Side-chain replacements at a nanobody interface

The target was a gamma-butyrobetaine hydroxylase-like N-terminal domain-containing protein from Pseudomonadota, possibly one domain of a longer chain. Its site consisted mainly of strands and adjoining loops. The binder was a 113-residue nanobody. All structures and binding outcomes here were computed, and none was tested experimentally.

Target sequence: MAGLNPGTPIPVEIKLHNKSRIVELAFENDERYELTYEFLRVFTPSAEARGHGAGQETLQVGKRDVEIVTIEPVGNYAIKPVFSDGHESGLYSWDILYTLCANRDALWQAYLDKLKAEGGSRDPSECRPEATKPPPSCGSGKR

Starting nanobody: QVQLQESGGGLVQPGGSLRLSCAASGTISADYSLGWYRQAPGKERELVASIFGGSTRLYAESVEGRFTISRDNVKNTLYLQMNSLKPEDTAMYYCRDYDTNSWGQGTQVTVSS

Here is the predicted structure of the unmutated complex.
């Protein structure tokens, strides 16, 4: 008896495209996906992403130009991207990566809707003055 | 603890090819993560390519399409096939075992016209 869920494909190849800020993922079931570095950063599985639709988490803003500095393996089941804004606490298991890929468009649209509703911006250059309080993640890209 | 020894470096002209090998002195589990890094003089060590979990390959953008990482679990050997070499590929190349955080001593690759 295999000890794993056979319905979750494992990535066979990961390519980093720094100029376009896209991670290309190829899975063993021949599916191929592209996720932006921003998408990965916004949907980080770290504690900040816990209960993303529950309204308790900080909306991630200002991440349009985030880069991936490096990727480290975690055991044989996950990767840990190190982002240019200093975020490195997200452990992306193979099943999380596939779920993000398979639901990319719906997740992204939901994020854009929340961003609009809360007056946030994807742009890192500044938090807009018209926001009465910038989200805690805004302005963290000092270096 | 695993001891790692790189070989296969050398002097090559631009456009040439080299194949690096990294032999392990002990048994490495087939599902261990292994990788190649490089360090040019005055620069920080940077990732070139990795095999995560024994099967997932990752490549840095600078080498994508030119370099191929592979492993032979029977021989306990990690390989890096380097094609279409450029002067900016000049560096000391290191093998890494992520599970034990072990590094080899390196093999020099020099690409010079």
């Amino acid at each position: 008896m295999a000890g794993l869920n056979p319905g979750t494909p494992i990535p066979v190849e990961i390519k980093l495209h720094n100029k376009s800020r896209i991670v290309e993922l190829a899975f063993e079931n021949d599916e191929r996906y592209e996720l932006t570095y921003e998408f990965l950063r916004v949907f980080t599985p770290s504690a900040e992403a816990r209960g993303h639709g529950a309204g308790q988490e900080t909306l991630q803003v200002g991440k349009r130009d985030v880069e991936i500095v490096t990727i480290e393996p975690v055991g044989n089941y996950a990767i840990k991207p190190v982002f240019s804004d200093g975020h490195e606490s997200g452990l992306y298991s193979w099943d999380i990566l596939y779920t993000l890929c398979a639901n990319r468009d719906a997740l992204w649209q939901a994020y854009l809707d929340k961003l609009k509703a809360e007056g946030g911006s994807r742009d890192p250059s500044e938090c807009r003055p018209e926001a009465t309080k910038p989200p805690p993640s805004c302005g963290s890209g000092k270096r | 603890q695993v001891q790692l020894q790189e070989s296969g470096g050398g002097l090559v002209q631009p456009g040439g090819s080299l194949r690096l090998s990294c032999a392990a002195s002990g048994t490495i589990s087939a599902d261990y993560s292994l990788g190649w890094y490089r360090q040019a003089p005055g620069k920080e060590r940077e990732l070139v390519a990795s095999i995560f979990g024994g099967s997932t390959r990752l490549y840095a953008e600078s080498v994508e399409g030119r370099f191929t990482i592979s492993r032979d679990n029977v021989k306990n050997t990690l390989y890096l096939q380097m094609n279409s070499l450029k002067p900016e590929d000049t560096a000391m190349y290191y093998c890494r075992d992520y599970d034990t955080n072990s590094w080899g001593q390196g093999t020099q690759v020099t690409v010079s016209s």

Numbering is sequential along each chain and follows no antibody scheme. At the start, the binder's second binding loop, CDR2, paired its backbone with target V12 and I14 and laid side chains on a hydrophobic patch formed by target I14, I71, P73 and I79. CDR1, CDR3 and the framework added contacts around it. Each step was built on the best design so far, the incumbent, and compared with it.

The first step was T56I in CDR2. Binder T56 rested against target P11 and I14 and hydrogen-bonded to the P11 backbone. Set against the incumbent, the variant was predicted to be an equivalent binder, and threonine stayed. Isoleucine lost the hydrogen bond but reached target W94, while binder E61 met target K19. The added packing may have offset the lost bond.

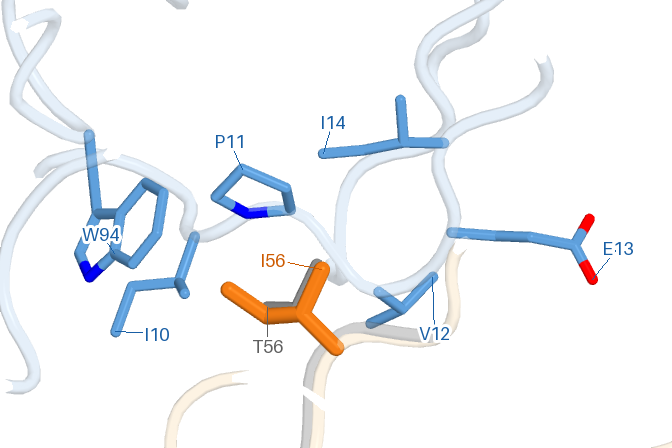
T56I beside target P11, I14 and W94, with the old side chain gray, the new one orange and target residues blue. Here and below, any dashes link polar atoms that lie close in one sampled model; the text goes by what most predictions agree on, which may be fewer bonds.

Next came F52W in CDR2, where the binder's phenylalanine lay on target I71, P73 and I79. According to the model, the replacement likely diminished binding, and it was dropped. Tryptophan kept those partners and added target I14 and W94. Touching more surface did not help, perhaps because the larger ring was awkward to accommodate.

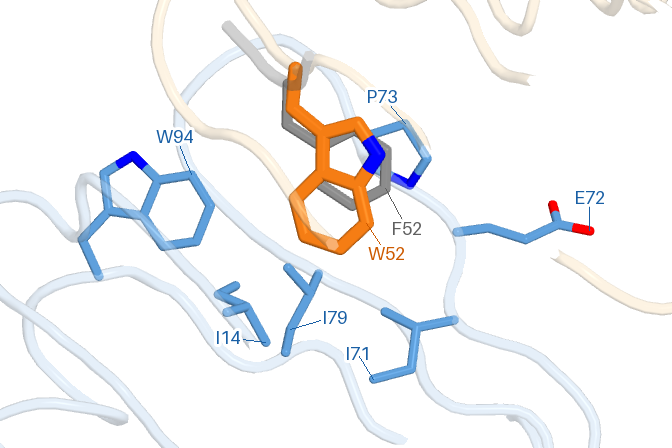
F52W among target I14, I71, P73, I79 and W94.

S33M replaced a CDR1 serine that sat against target P73. The computed verdict was strongly unfavorable, so serine remained. Methionine touched target P73 and G75, while binder F52 exchanged its contact with target I71 for one with W94. A long side chain here may have disturbed the seating of the neighboring loop.

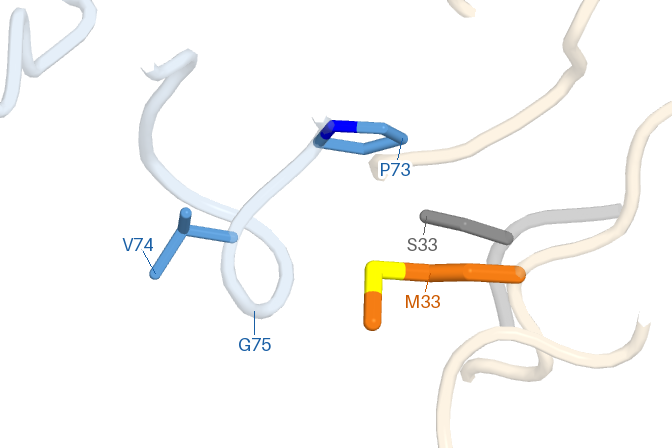
S33M beside target P73, V74 and G75.

F52I returned to the binder ring lying on target I71, P73 and I79. Predicted affinity went up, and the variant became the incumbent. Isoleucine contacted target P73, N76 and W94. Binder S33 left target P73 and hydrogen-bonded to the G75 backbone, the binder's D31 backbone bonded to target N76, and binder T56 reached target W94. The smaller side chain plausibly let both loops settle more closely.

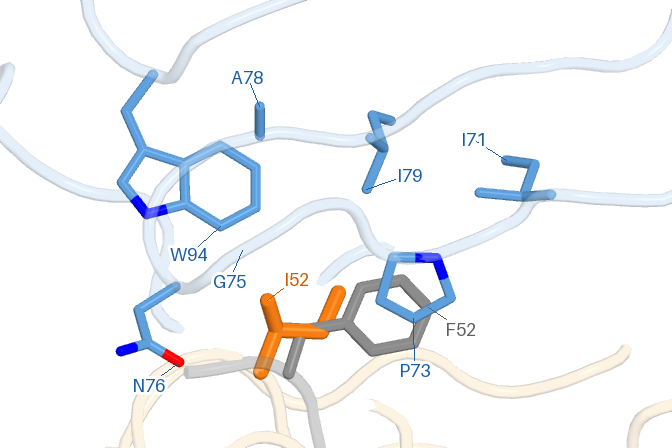
F52I among target I71, P73, N76, I79 and W94.

I52N then put a polar residue where the binder's isoleucine met target P73, N76 and W94. The variant was modelled as binding about as well as the incumbent, which kept its place. Asparagine only grazed the target, and the new hydrogen bonds from binder D31 and S33 disappeared, but the backbones of binder G53 and G54 bonded to target N76. This apparent trade suggested that compactness mattered more here than hydrophobicity.

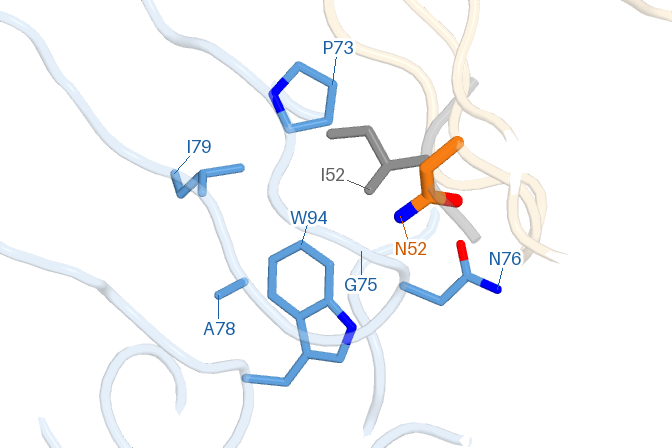
I52N near target P73, G75, N76 and W94.

G54P changed a CDR2 glycine that had no consistent contact with the target. The model indicated that it likely enhanced binding, and it was carried forward. Proline merely brushed target N76 and Y77, while binder E61, in the framework, gained hydrogen bonds to the backbones of target L16 and K19. Proline restricts backbone motion, so it may have steadied the loop in a shape suited to the site.

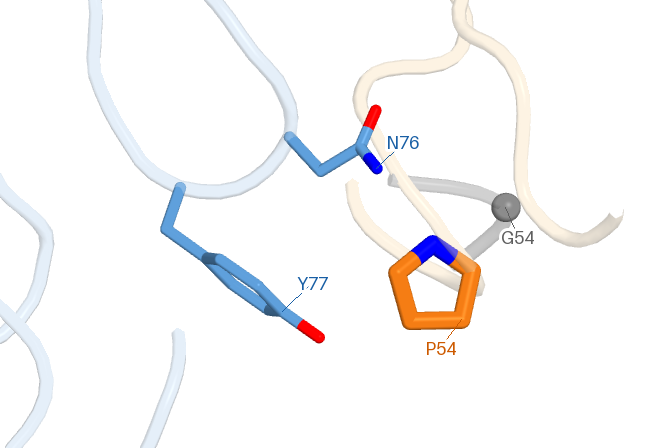
G54P beside target N76 and Y77.

S50W enlarged a CDR2 serine that made only glancing contact with target P73. The prediction was unfavorable, and the replacement was discarded. Tryptophan lay against target P73 and I79 and hydrogen-bonded to the I71 backbone, and binder S33 regained target P73. These gains did not explain the result, though fitting so large a ring may have carried a cost.

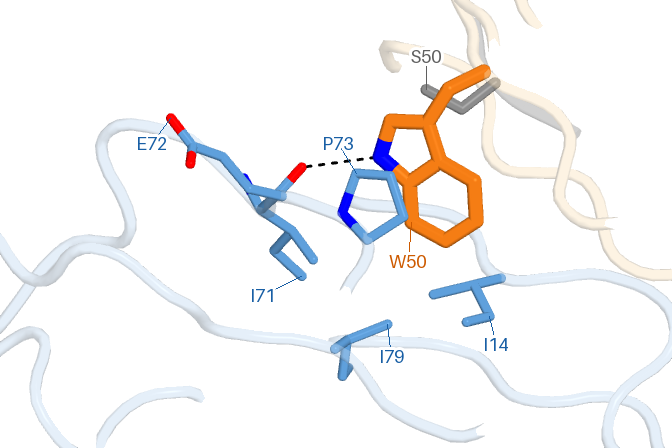
S50W near target I71, P73 and I79.

The following step combined G53T, T56V and Y59W in CDR2. Binder G53 had skimmed target N76. Binder T56 had touched target P11, I14 and W94 and bonded to the P11 backbone, while binder Y59 had rested on target E13 and paired its backbone with I14 and L16. Predicted affinity went down, and none was kept. The new threonine met target N76 and the tryptophan added target K15, but valine lacked the hydroxyl for the P11 bond. Binder S33 lost its bond to target G75 and binder I52 lost target W94, although binder Y37 bonded to target T70. The losses may have outweighed the gains, but no single replacement could be blamed.

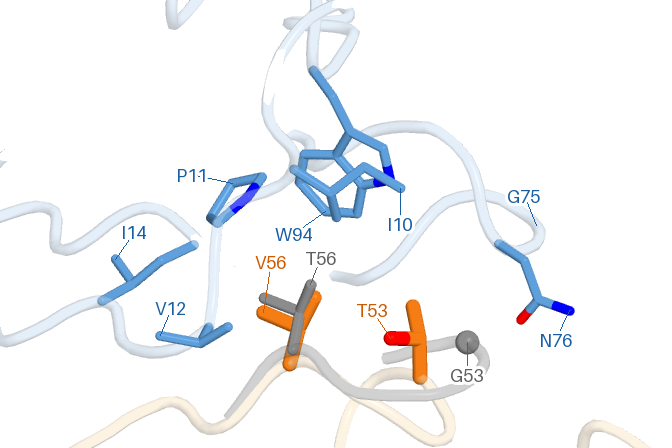
T56V and G53T with target P11, I14, N76 and W94.

S50Y, I52H and T56Y also came together in CDR2. Binder S50 had grazed target P73, binder I52 had touched target P73 and W94, and binder T56 had engaged target P11, I14 and W94. The variant was predicted to be a far weaker binder, and the incumbent stood. The model could not place it reliably, so no new contacts could be read. Three added rings may have crowded the interface.

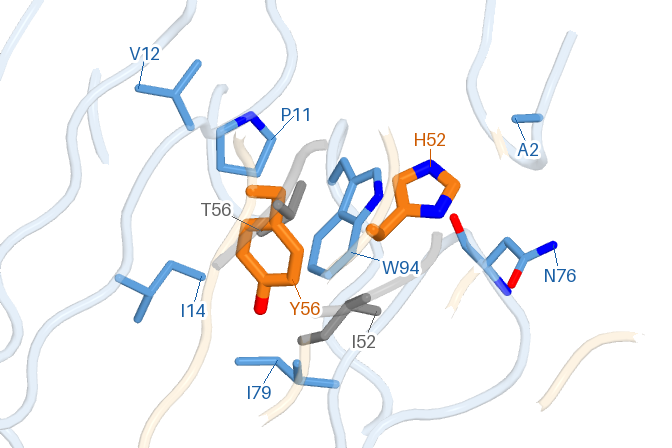
T56Y and I52H with target P11, I14, N76, I79 and W94.

L58G removed a CDR2 side chain that nestled against target I14 and I71. By the model's account, it likely diminished binding greatly, and leucine was retained. Glycine kept only a faint contact with target I14. With no other contacts changing, the likeliest reason was lost hydrophobic packing, perhaps compounded by a looser backbone in the stretch that paired with the target strand.

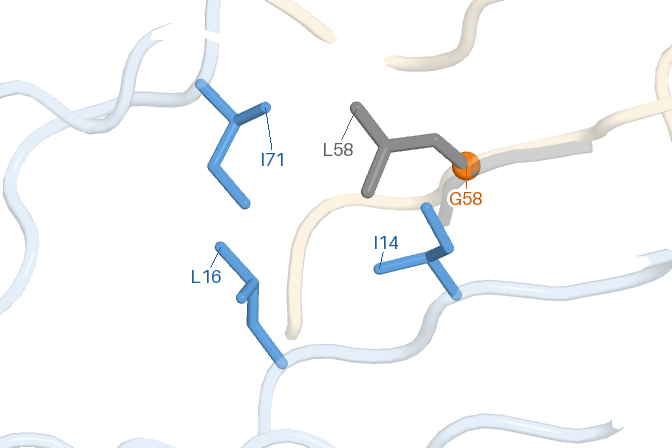
L58G beside target I14, L16 and I71.

S33T, P54V and R96F spanned all three binding loops. Binder S33 had hydrogen-bonded to target G75 and N76, binder P54 had brushed target N76 and Y77, and binder R96 had formed a salt bridge with target E72. The computed effect was strongly unfavorable, and the set was dropped. Threonine preserved both hydrogen bonds, whereas valine and phenylalanine made no lasting target contact. Losing the charge pair or the proline's stiffness could have contributed, but this step did not separate them.

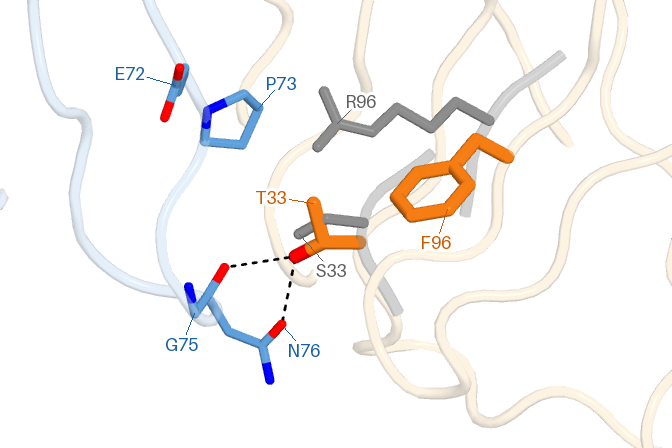
S33T and R96F with target E72, P73, G75 and N76.

I52Q replaced the binder isoleucine lying against target P73 and W94. Predicted affinity fell, so isoleucine stayed. Glutamine kept both contacts and hydrogen-bonded to the backbones of target V74, G75 and A78. However, binder T56 lost target I14, and binder Y59 and E61 lost their backbone bonds with target L16, though E61 now leaned against it. Being longer than asparagine, glutamine may have made its local bonds at the expense of strand pairing.

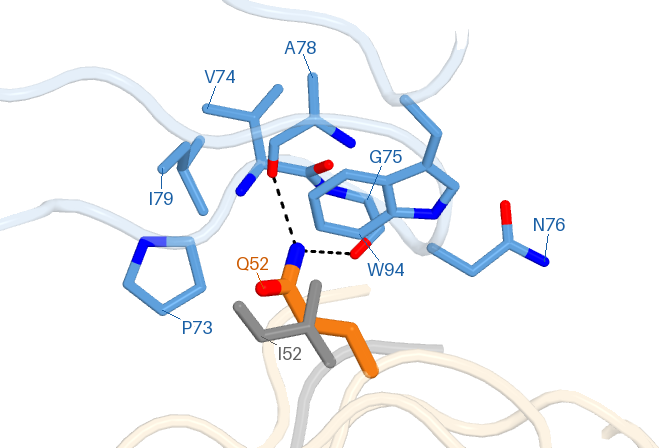
I52Q among target P73, V74, G75, A78 and W94.

Another step joined A30P in CDR1 with S55R and Y59F in CDR2. Binder A30 had no stable target contact, binder S55 lightly touched target I10 and V12, and binder Y59 lay on target E13 while pairing with I14 and L16. The variant was predicted to be a stronger binder and became the incumbent, with all three carried forward. Proline stayed clear of the target. Arginine lay against target I10 and formed a salt bridge with E28, while phenylalanine kept the tyrosine's contacts and added target K15. The new charge pair was a plausible contributor, but no replacement was tried alone.

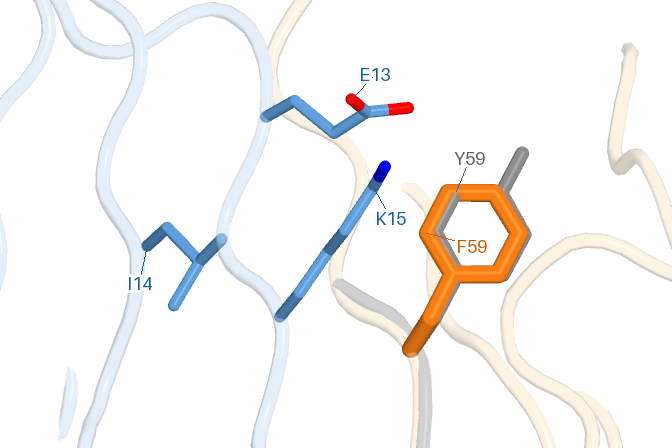
Y59F beside target E13, I14 and K15.

I52Y put a ring where the binder's isoleucine now touched target P73, N76 and W94. The model suggested that it diminished binding sharply, and it was not adopted. Tyrosine contacted target I71, P73, I79 and W94 and bonded to the I71 backbone. Meanwhile, binder S33 lost its bond to target N76 and binder E61 lost its packing against target N18. As with the other rings here, bulk probably hindered the fit of the surrounding interface.

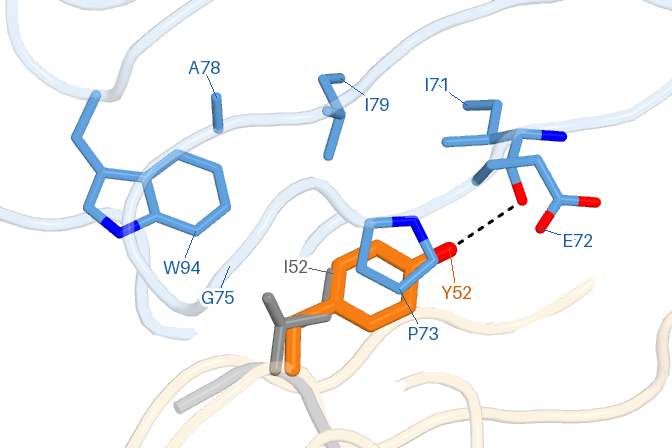
I52Y among target I71, P73, I79 and W94.

D31Y, L58Y and Y98L changed one residue in each binding loop. The backbone of binder D31 had bonded to target N76, binder L58 had lain against target I14 and I71, and binder Y98 had rested on target P73. The predicted effect was strongly unfavorable, leaving the incumbent in place. Each new residue kept those contacts, and binder Y58 added target L16. Despite gains at binder L47 and E61, binder F59 lost target E13 and its backbone bonds with I14 and L16. The larger residue at 58 may have pried its neighbor off the strand, though its effect was not isolated.

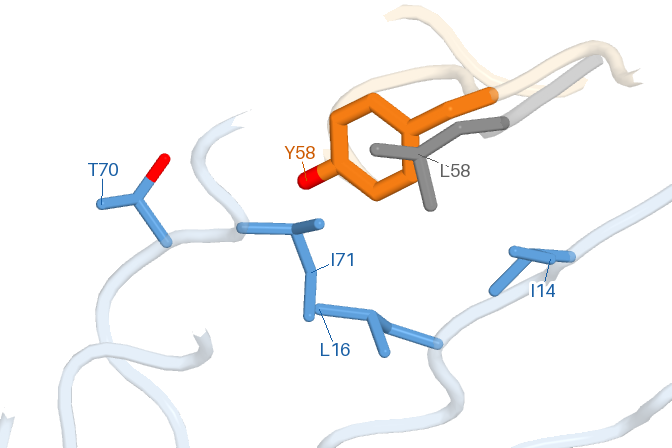
L58Y beside target I14, L16, T70 and I71.

The best design overall carried A30P, F52I, G54P, S55R and Y59F. It was predicted to bind far better than the starting nanobody, and its interface was modelled with confidence.

Final nanobody: QVQLQESGGGLVQPGGSLRLSCAASGTISPDYSLGWYRQAPGKERELVASIIGPRTRLFAESVEGRFTISRDNVKNTLYLQMNSLKPEDTAMYYCRDYDTNSWGQGTQVTVSS

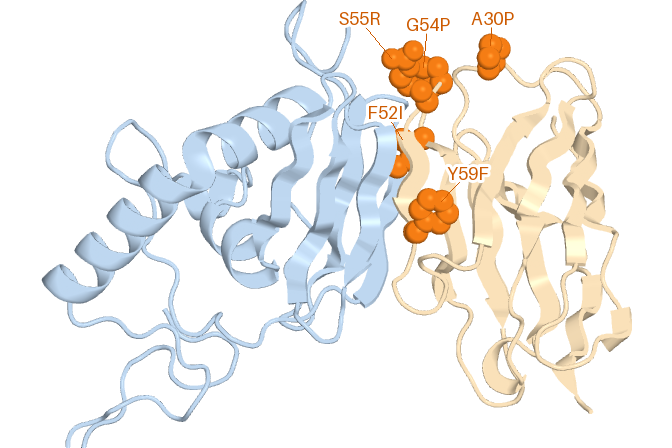
The whole final complex, with the target pale blue, the binder pale orange and side chains that differ from the start as orange spheres.

Against this target, the predictions favored a binder whose backbone at 57, 59 and 61 paired with target V12, I14 and L16. Alongside that pairing, they favored leucine at binder 58 against target I14 and I71, and a compact residue at binder 52 near target P73 and W94, where isoleucine and asparagine did comparably. Threonine or isoleucine suited binder 56, and proline suited 54. Arginine at binder 55, facing target E28, was favored as part of a set with proline at 30 and phenylalanine at 59. The best design also kept a small hydrogen-bonding residue at binder 33 beside target G75 and N76, and a positive charge at binder 96 opposite target E72.

The predictions argued against aromatic rings or glutamine at binder 52, tryptophan at 50, methionine at 33 and glycine at 58. Extra local contacts were a poor guide, especially when they came with a loss of backbone pairing along the target strand.